# A nanobody against a Flavobacteriales nucleoid-associated protein

The target was nucleoid-associated protein A9Q86_08975 from Flavobacteriales. Its site comprised a helical surface running from Asp64 to Ala79, together with the loop residues His36 and Asp62. All structures and binding changes described here came from computation, not experiment.

Target sequence: MFGDMMGMMGKLKETQKKVEATKERLHNVLIDMNSHDEKVKVTITANRTLKSITIDDELLQDKDMLEDYLILTINKAIARATTVHETEVSAVAKEGMPNIPGMDMFK

Starting nanobody: EVQLVESGGGLVQTGDSLRLSCAASGSTLSLNILAWFRQAPGKQRELVARVLRSGKPSYADFAKVRFTISRDTAKQTVYLQMSSLRPEDTAVYYCAVFTDRPDYWGQGTQVTVSS

Folding the sequences together gives this model.
Amino acid sequence: MFGDMMGMMGKLKETQKKVEATKERLHNVLIDMNSHDEKVKVTITANRTLKSITIDDELLQDKDMLEDYLILTINKAIARATTVHETEVSAVAKEGMPNIPGMDMFK
Amino acid sequence: EVQLVESGGGLVQTGDSLRLSCAASGSTLSLNILAWFRQAPGKQRELVARVLRSGKPSYADFAKVRFTISRDTAKQTVYLQMSSLRPEDTAVYYCAVFTDRPDYWGQGTQVTVSS
Repeated sequence: MFGDMMGMMGKLKETQKKVEATKERLHNVLIDMNSHDEKVKVTITANRTLKSITIDDELLQDKDMLEDYLILTINKAIARATTVHETEVSAVAKEGMPNIPGMDMFK
Repeated sequence: EVQLVESGGGLVQTGDSLRLSCAASGSTLSLNILAWFRQAPGKQRELVARVLRSGKPSYADFAKVRFTISRDTAKQTVYLQMSSLRPEDTAVYYCAVFTDRPDYWGQGTQVTVSS
């Protein structure tokens, strides 16, 4: 009984380290996202940090269109980055804790 | 999930008018760019008109005078009013919604303009 609890606590601590390492690695995972006609191109990290924005010169002629293109393309990139982040972190967390019963491991 | 269903196409004569409709379920139209495209046989798909998130329309040069795009956010519907139709307007017309997630395209409605 005591050894089982110590083993579960060790596994939890190891899993927490793996999750944090995954989050650090995600700073280097790049996601490219484009508007439907590729006139706006965005690169973002899986931690949702923008790295670059490229804008076709044609859009500079219509401020309202440019703003809509930017909002939609950037939010599209954020949504994709969020999905990647959650998938990667969840996979590591599940791998480390499938056999830990409940949430009462400290009781 | 957004679903787009175009209607209102058909066979008409030169000079006639048609109103195309696009029922867009699962989307808040005021958050997205809405558009009509067309594709004639053997040609690439081309923009006809779009409505910006503000409701401001924008038109291709060929459509500027004869076509009007609009939206009804209460009915979740996008319209293309076409007047003074010409044989050159013969094409499959597609509704599109450009979102902050995947873009969506309808399956198209055929417009045929005879002499």

Residues are numbered sequentially along each chain, not by an antibody scheme. Every mutation was made in the nanobody and compared with the working design, the best found up to that point.

## Step 1. Positions 33, 53, 98 and 101

With Ile33 to Asn, Arg53 to His, Phe98 to Met and Arg101 to Lys, the design ranked far worse. No reliable pose emerged. In CDR1, Ile33 had rested on target Asp68, Tyr69 and Leu72, while Arg53 in CDR2 had formed a salt bridge to Asp68. Neither polar Asn nor mostly neutral His was an obvious substitute, but no single mutation could be blamed.

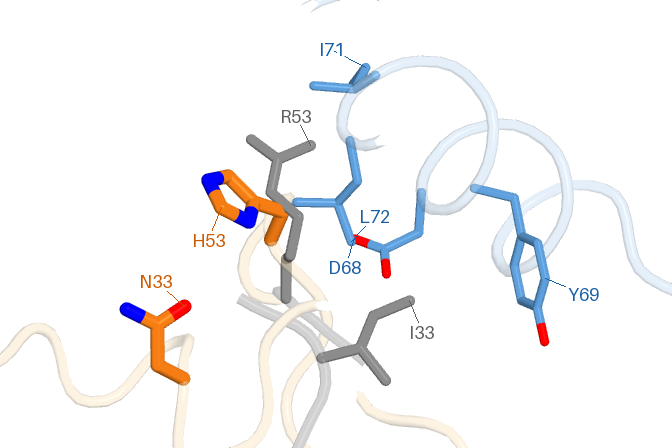
Arg53 to His and Ile33 to Asn near target Asp68, Tyr69, Ile71 and Leu72, with old side chains gray, new ones orange and target residues blue. Dashes in these pictures mark polar contacts in a single prediction; the text goes by what most predictions agree on, which may be fewer bonds.

## Step 2. Position 101

Predicted affinity decreased when Arg101 in CDR3 was changed to Asp. Arginine had only grazed target Lys76, and aspartate grazed Lys76 and Ala79. An acid beside a lysine might seem attractive, but no salt bridge formed, and these faint contacts did not explain the loss.

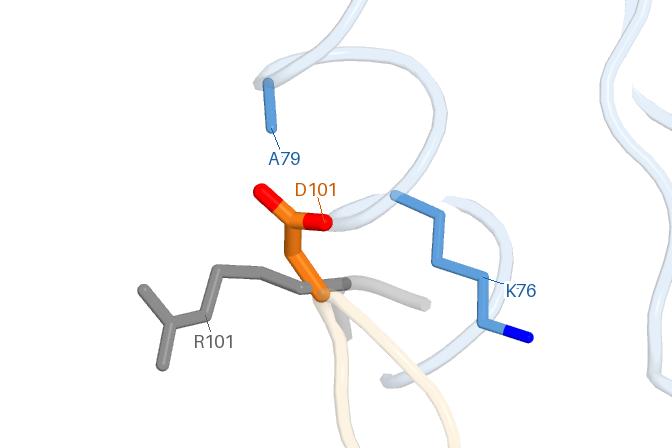
Arg101 to Asp beside target Lys76 and Ala79.

## Step 3. Positions 33, 52, 98 and 100

Ile33 to Leu, Leu52 to Ile, Phe98 to Trp and Asp100 to Tyr made the modelled interaction much weaker. The complex could not be placed with confidence. Phe98 had lain against target His36, and Asp100 against Leu72 and Asn75, so larger rings may have crowded these surfaces.

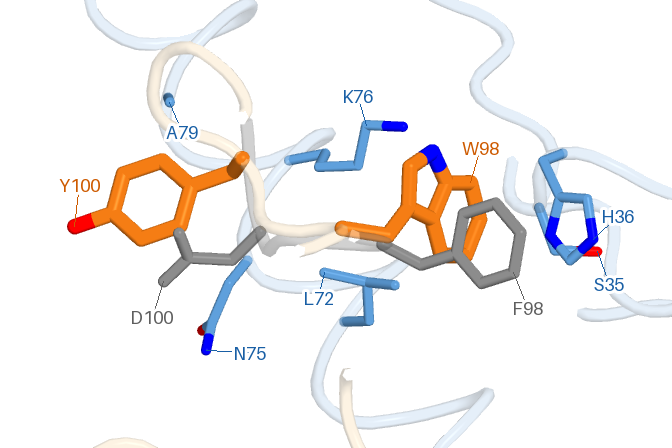
Asp100 to Tyr and Phe98 to Trp near target His36, Leu72, Asn75 and Lys76.

## Step 4. Position 56

Lys56 to Tyr was expected to reduce affinity sharply. This CDR2 lysine had formed salt bridges with target Asp62 and Asp64, which neutral tyrosine cannot do. The variant had no dependable pose, suggesting that the charge helped to anchor the nanobody.

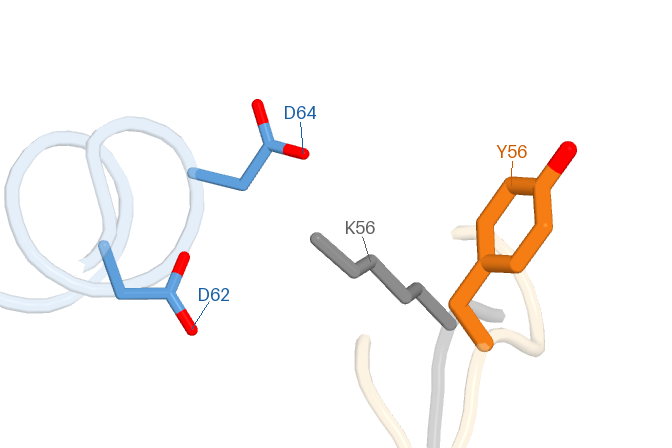
Lys56 to Tyr, overlaid on the earlier pose, beside target Asp62 and Asp64.

## Step 5. Positions 52, 54, 100 and 103

The modelled interface deteriorated severely with Leu52 to Arg, Ser54 to Ile, Asp100 to Val and Asp103 to Thr. The binding mode became uncertain. Leu52 had packed against target Asp64 and Met65, and Asp103 had paired with Lys76. Removing both a hydrophobic side chain and a salt bridge was a plausible cause.

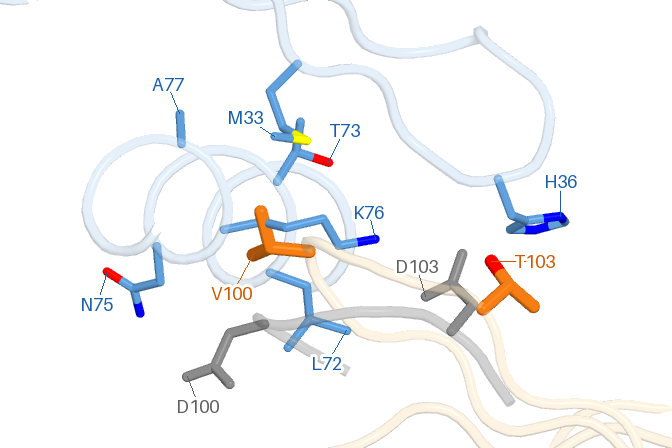
Asp100 to Val and Asp103 to Thr, overlaid on the earlier pose, near target His36, Leu72, Asn75 and Lys76.

## Step 6. Position 103

Asp103 to Tyr, made alone, ranked far worse and gave no trustworthy pose. Without its carboxylate, this CDR3 position could not form a salt bridge to target Lys76. That loss probably mattered, although the ring's bulk may have contributed.

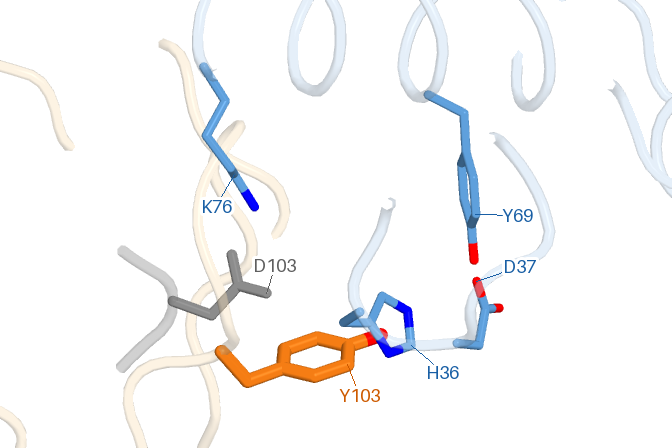
Asp103 to Tyr, overlaid on the earlier pose, near target His36, Tyr69 and Lys76.

## Step 7. Positions 52, 58, 99 and 101

Combining Leu52 to Ile, Ser58 to Arg, Thr99 to Ile and Arg101 to Ser greatly decreased predicted affinity. No convincing complex was obtained. Of the original residues, only Leu52 had packed firmly, against target Asp64 and Met65. Its altered branching, or added bulk at 58 and 99, may have spoiled the fit.

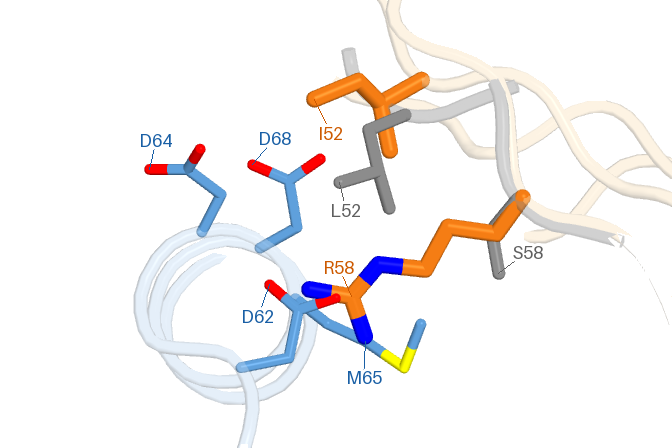
Ser58 to Arg and Leu52 to Ile, overlaid on the earlier pose, near target Asp62, Asp64, Met65 and Asp68.

## Step 8. Position 33

After Ile33 to Tyr, the modelled interaction became far weaker. The pose was unresolved, but isoleucine's place against target Asp68, Tyr69 and Leu72 suggested a space better suited to a compact aliphatic group than to a phenol ring.

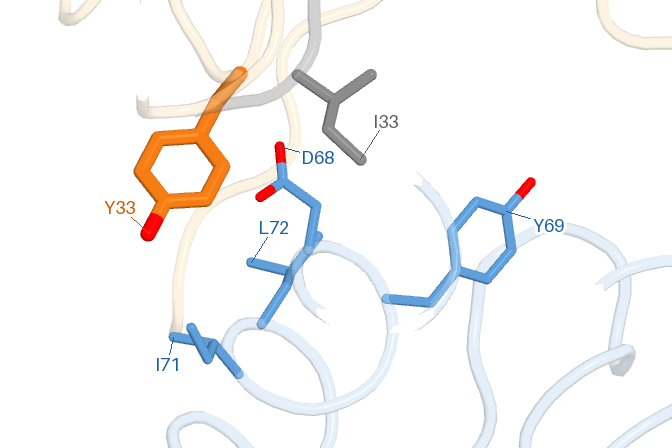
Ile33 to Tyr near target Asp68, Tyr69, Ile71 and Leu72.

## Step 9. Positions 33, 52, 53 and 103

Ile33 to Asp, Leu52 to Lys, Arg53 to Met and Asp103 to Gln together ranked far worse. The nanobody found no well-defined orientation. The set put charges at two hydrophobic packing positions and removed those that had paired with target Asp68 and Lys76, any of which could have been costly.

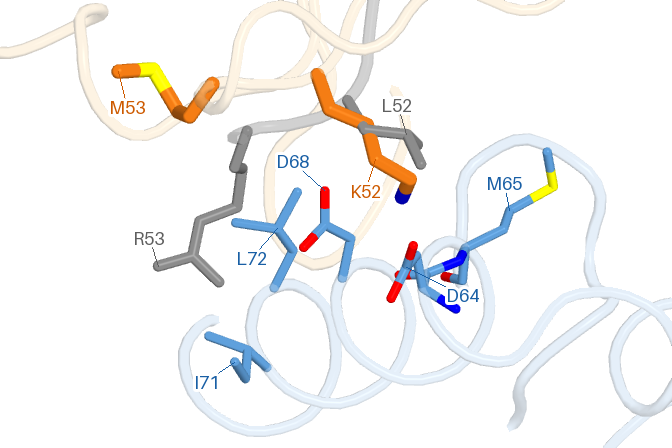
Arg53 to Met and Leu52 to Lys, overlaid on the earlier pose, near target Asp64, Met65, Asp68 and Leu72.

## Step 10. Position 100

Asp100 to Gln was expected to reduce affinity. Glutamine kept contact with target Asn75 and added a hydrogen bond to it, but lost the packing on Leu72 and the backbone-to-backbone hydrogen bond with Lys76. The new bond apparently did not repay those losses.

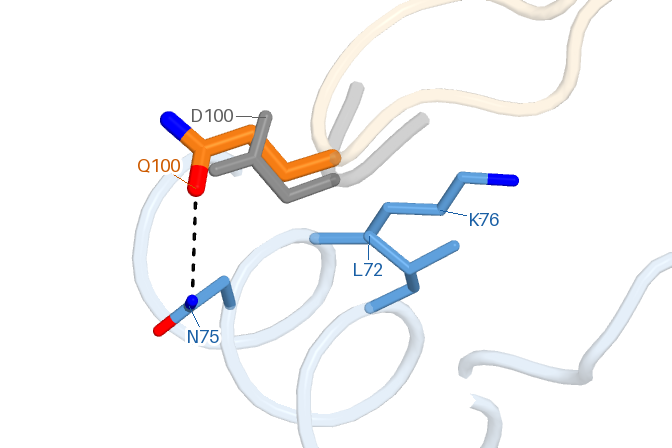
Asp100 to Gln beside target Leu72, Asn75 and Lys76.

## Step 11. Positions 50, 99, 100 and 101

Predicted affinity fell steeply with Arg50 to Leu, Thr99 to Trp, Asp100 to Leu and Arg101 to Glu. No credible pose remained. Arg50 had leaned on target Met65, and the other three had bordered the helix around Lys76, where tryptophan may have been hard to accommodate.

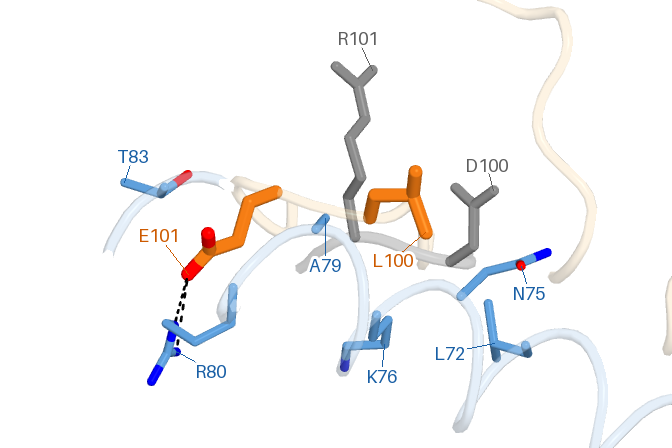
Asp100 to Leu and Arg101 to Glu near target Leu72, Asn75, Lys76 and Ala79.

## Step 12. Position 58

Ser58 to Asn improved the modelled interface. Serine had scarcely reached target Met65, whereas the slightly longer asparagine packed against it, joining its CDR2 neighbours Arg50 and Leu52. The extra reach probably accounted for the gain, and this variant became the working design.

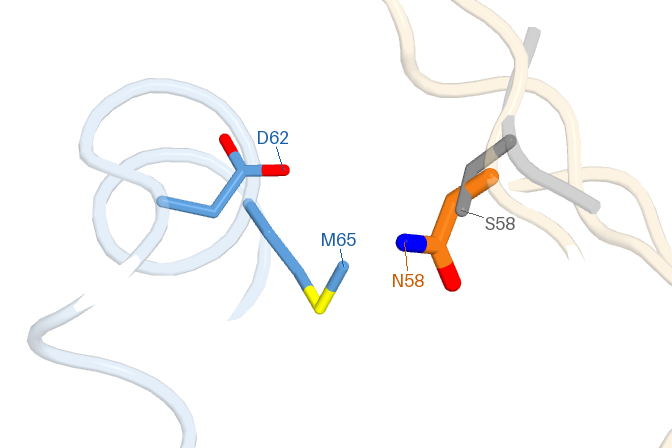
Ser58 to Asn near target Asp62 and Met65.

## Step 13. Positions 31, 50, 100 and 101

Leu31 to Met, Arg50 to Glu, Asp100 to Asn and Arg101 to Tyr were expected to reduce affinity greatly. Glu50 and Asn100 made hydrogen bonds to target Tyr69 and Asn75, respectively, but gave up the packing on Met65 and Leu72 and the backbone bond to Lys76. Met31 lost a faint touch on Leu72, while Tyr101 rested on Ala79, as Arg101 did in the working design. As in step 10, new hydrogen bonds did not appear to compensate.

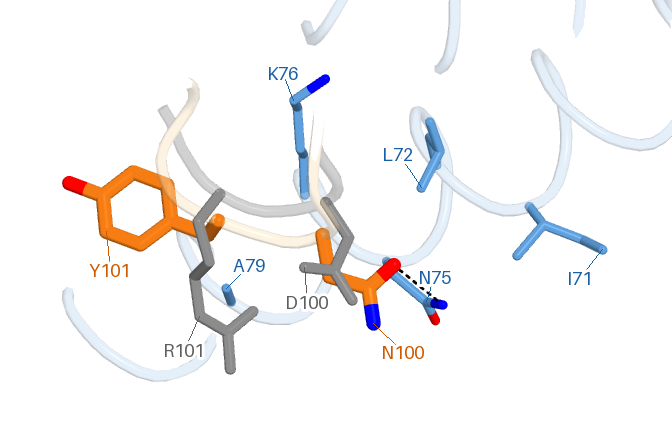
Asp100 to Asn and Arg101 to Tyr near target Leu72, Asn75, Lys76 and Ala79.

## Step 14. Positions 56, 99, 100 and 102

With Lys56 to Arg, Thr99 to Ser, Asp100 to Ser and Pro102 to Ala, predicted affinity increased. Arg56 preserved the salt bridges to target Asp62 and Asp64. Ser100 kept the backbone bond to Lys76 but no longer packed on Leu72 or Asn75, and Ser99 and Ala102 made only glancing contacts. Elsewhere, the nanobody's Asp103 gained packing on target His36, while Arg101 eased away from Ala79.

Smaller residues may have let CDR3 settle differently, though no mutation could be credited alone. All four joined Asn58 in the working design.

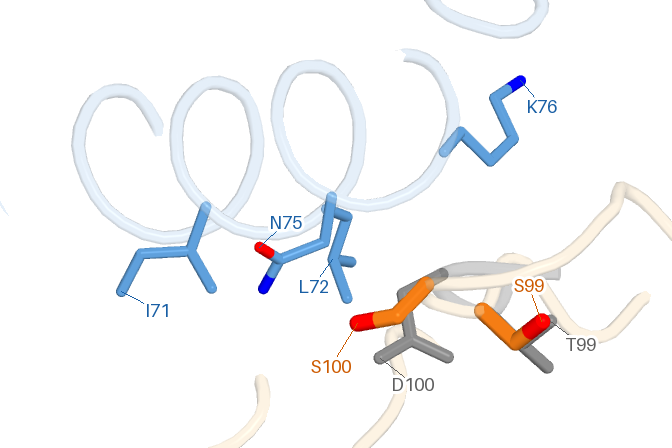
Asp100 to Ser and Thr99 to Ser near target Ile71, Leu72, Asn75 and Lys76.

## Step 15. Position 53

Arg53 to Phe weakened the modelled interaction. Phenylalanine retained the backbone hydrogen bond to target Asp68 and the packing on Asp68, Ile71 and Leu72, but not the salt bridge. Charge therefore seemed to be arginine's advantage. The nanobody's Arg50 gained a hydrogen bond to target Tyr69 without rescuing the variant.

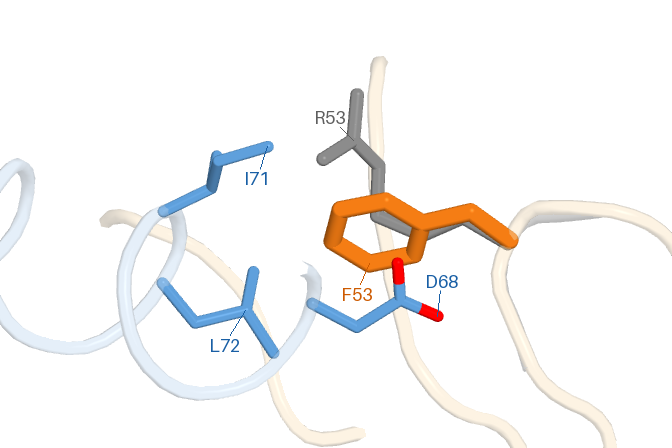
Arg53 to Phe against target Asp68, Ile71 and Leu72.

## Step 16. Position 99

Ser99 to Lys ranked far worse. Both residues merely brushed target Leu72 and Lys76, so direct contacts explained little, although a long cation near Lys76 may have been unfavorable. Elsewhere in the nanobody, Asp103 left target His36, framework residue Phe37 met it, and Arg50 bonded to Tyr69.

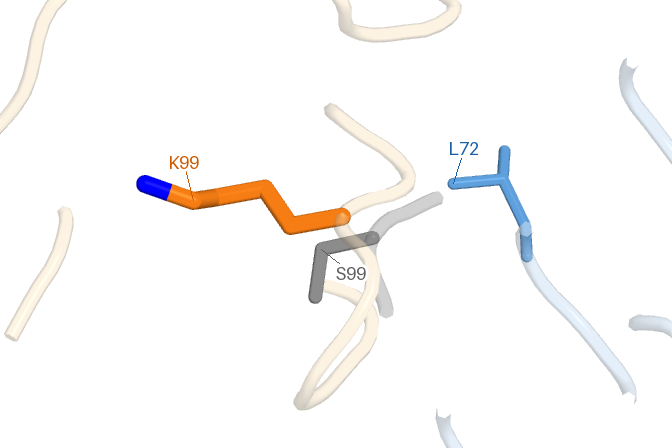
Ser99 to Lys beside target Leu72.

## Step 17. Positions 58, 98, 100 and 101

The modelled interface deteriorated markedly with Asn58 to Leu, Phe98 to Leu, Ser100 to Lys and Arg101 to Gln. The new residues kept their predecessors' contacts, and Lys100 added packing on target Asn75. However, the nanobody's Arg50 traded target Met65 for a hydrogen bond to Tyr69, and Asp103 lost His36. These shifts, or another positive charge near Lys76, may have been responsible.

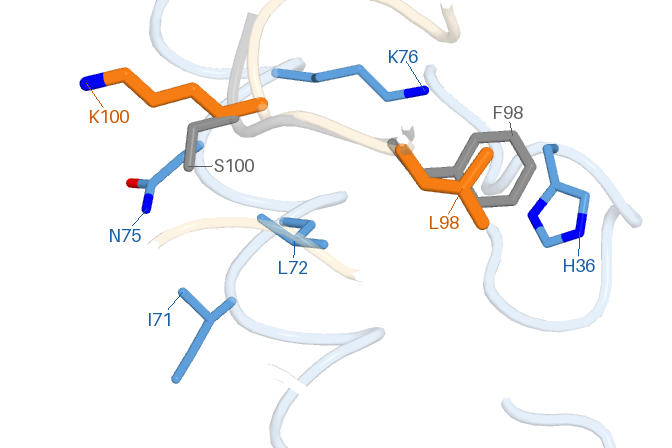
Ser100 to Lys and Phe98 to Leu near target His36, Leu72, Asn75 and Lys76.

## Step 18. Position 98

On its own, Phe98 to Leu decreased predicted affinity, though less than the set in step 17. Leucine still packed on target His36, but a flat aromatic ring may complement the imidazole better. As in step 16, the nanobody's Asp103 lost His36, Phe37 reached it, and Arg50 bonded to target Tyr69.

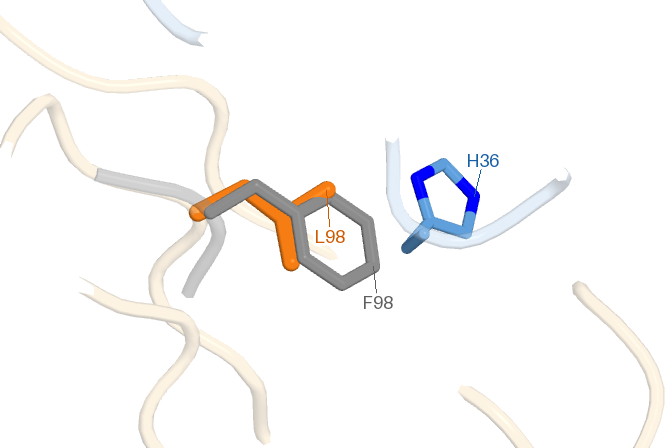
Phe98 to Leu beside target His36.

## The resulting design

The best design was that of step 14, carrying Lys56 to Arg, Ser58 to Asn, Thr99 to Ser, Asp100 to Ser and Pro102 to Ala. It ranked far better than the starting nanobody, and its interface was predicted with confidence.

Final nanobody: EVQLVESGGGLVQTGDSLRLSCAASGSTLSLNILAWFRQAPGKQRELVARVLRSGRPNYADFAKVRFTISRDTAKQTVYLQMSSLRPEDTAVYYCAVFSSRADYWGQGTQVTVSS

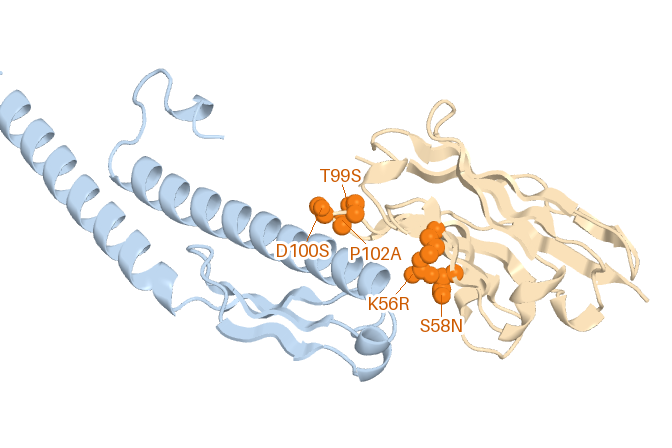
The final complex, with the target pale blue, the nanobody pale orange and side chains that differ from the start as orange spheres.

## What the target wants from a binder

The predictions favored matching the site's charges: a basic residue at binder position 56 for target Asp62 and Asp64, arginine at 53 for Asp68, and aspartate at 103 for Lys76. Aromatic replacements ranked worse at each.

Among the packing positions, they favored compact Ile33 against target Tyr69 and Leu72, aromatic Phe98 against His36, and Asn58 alongside Arg50 and Leu52 on Met65. In CDR3, the preferred design had small residues at 99, 100 and 102, and kept the backbone bond from position 100 to target Lys76.

The predictions argued against tyrosine at 33, lysine at 99, aspartate at 101, and trading established contacts for a new hydrogen bond. Bonds to target Tyr69 or Asn75 appeared only in variants that ranked worse.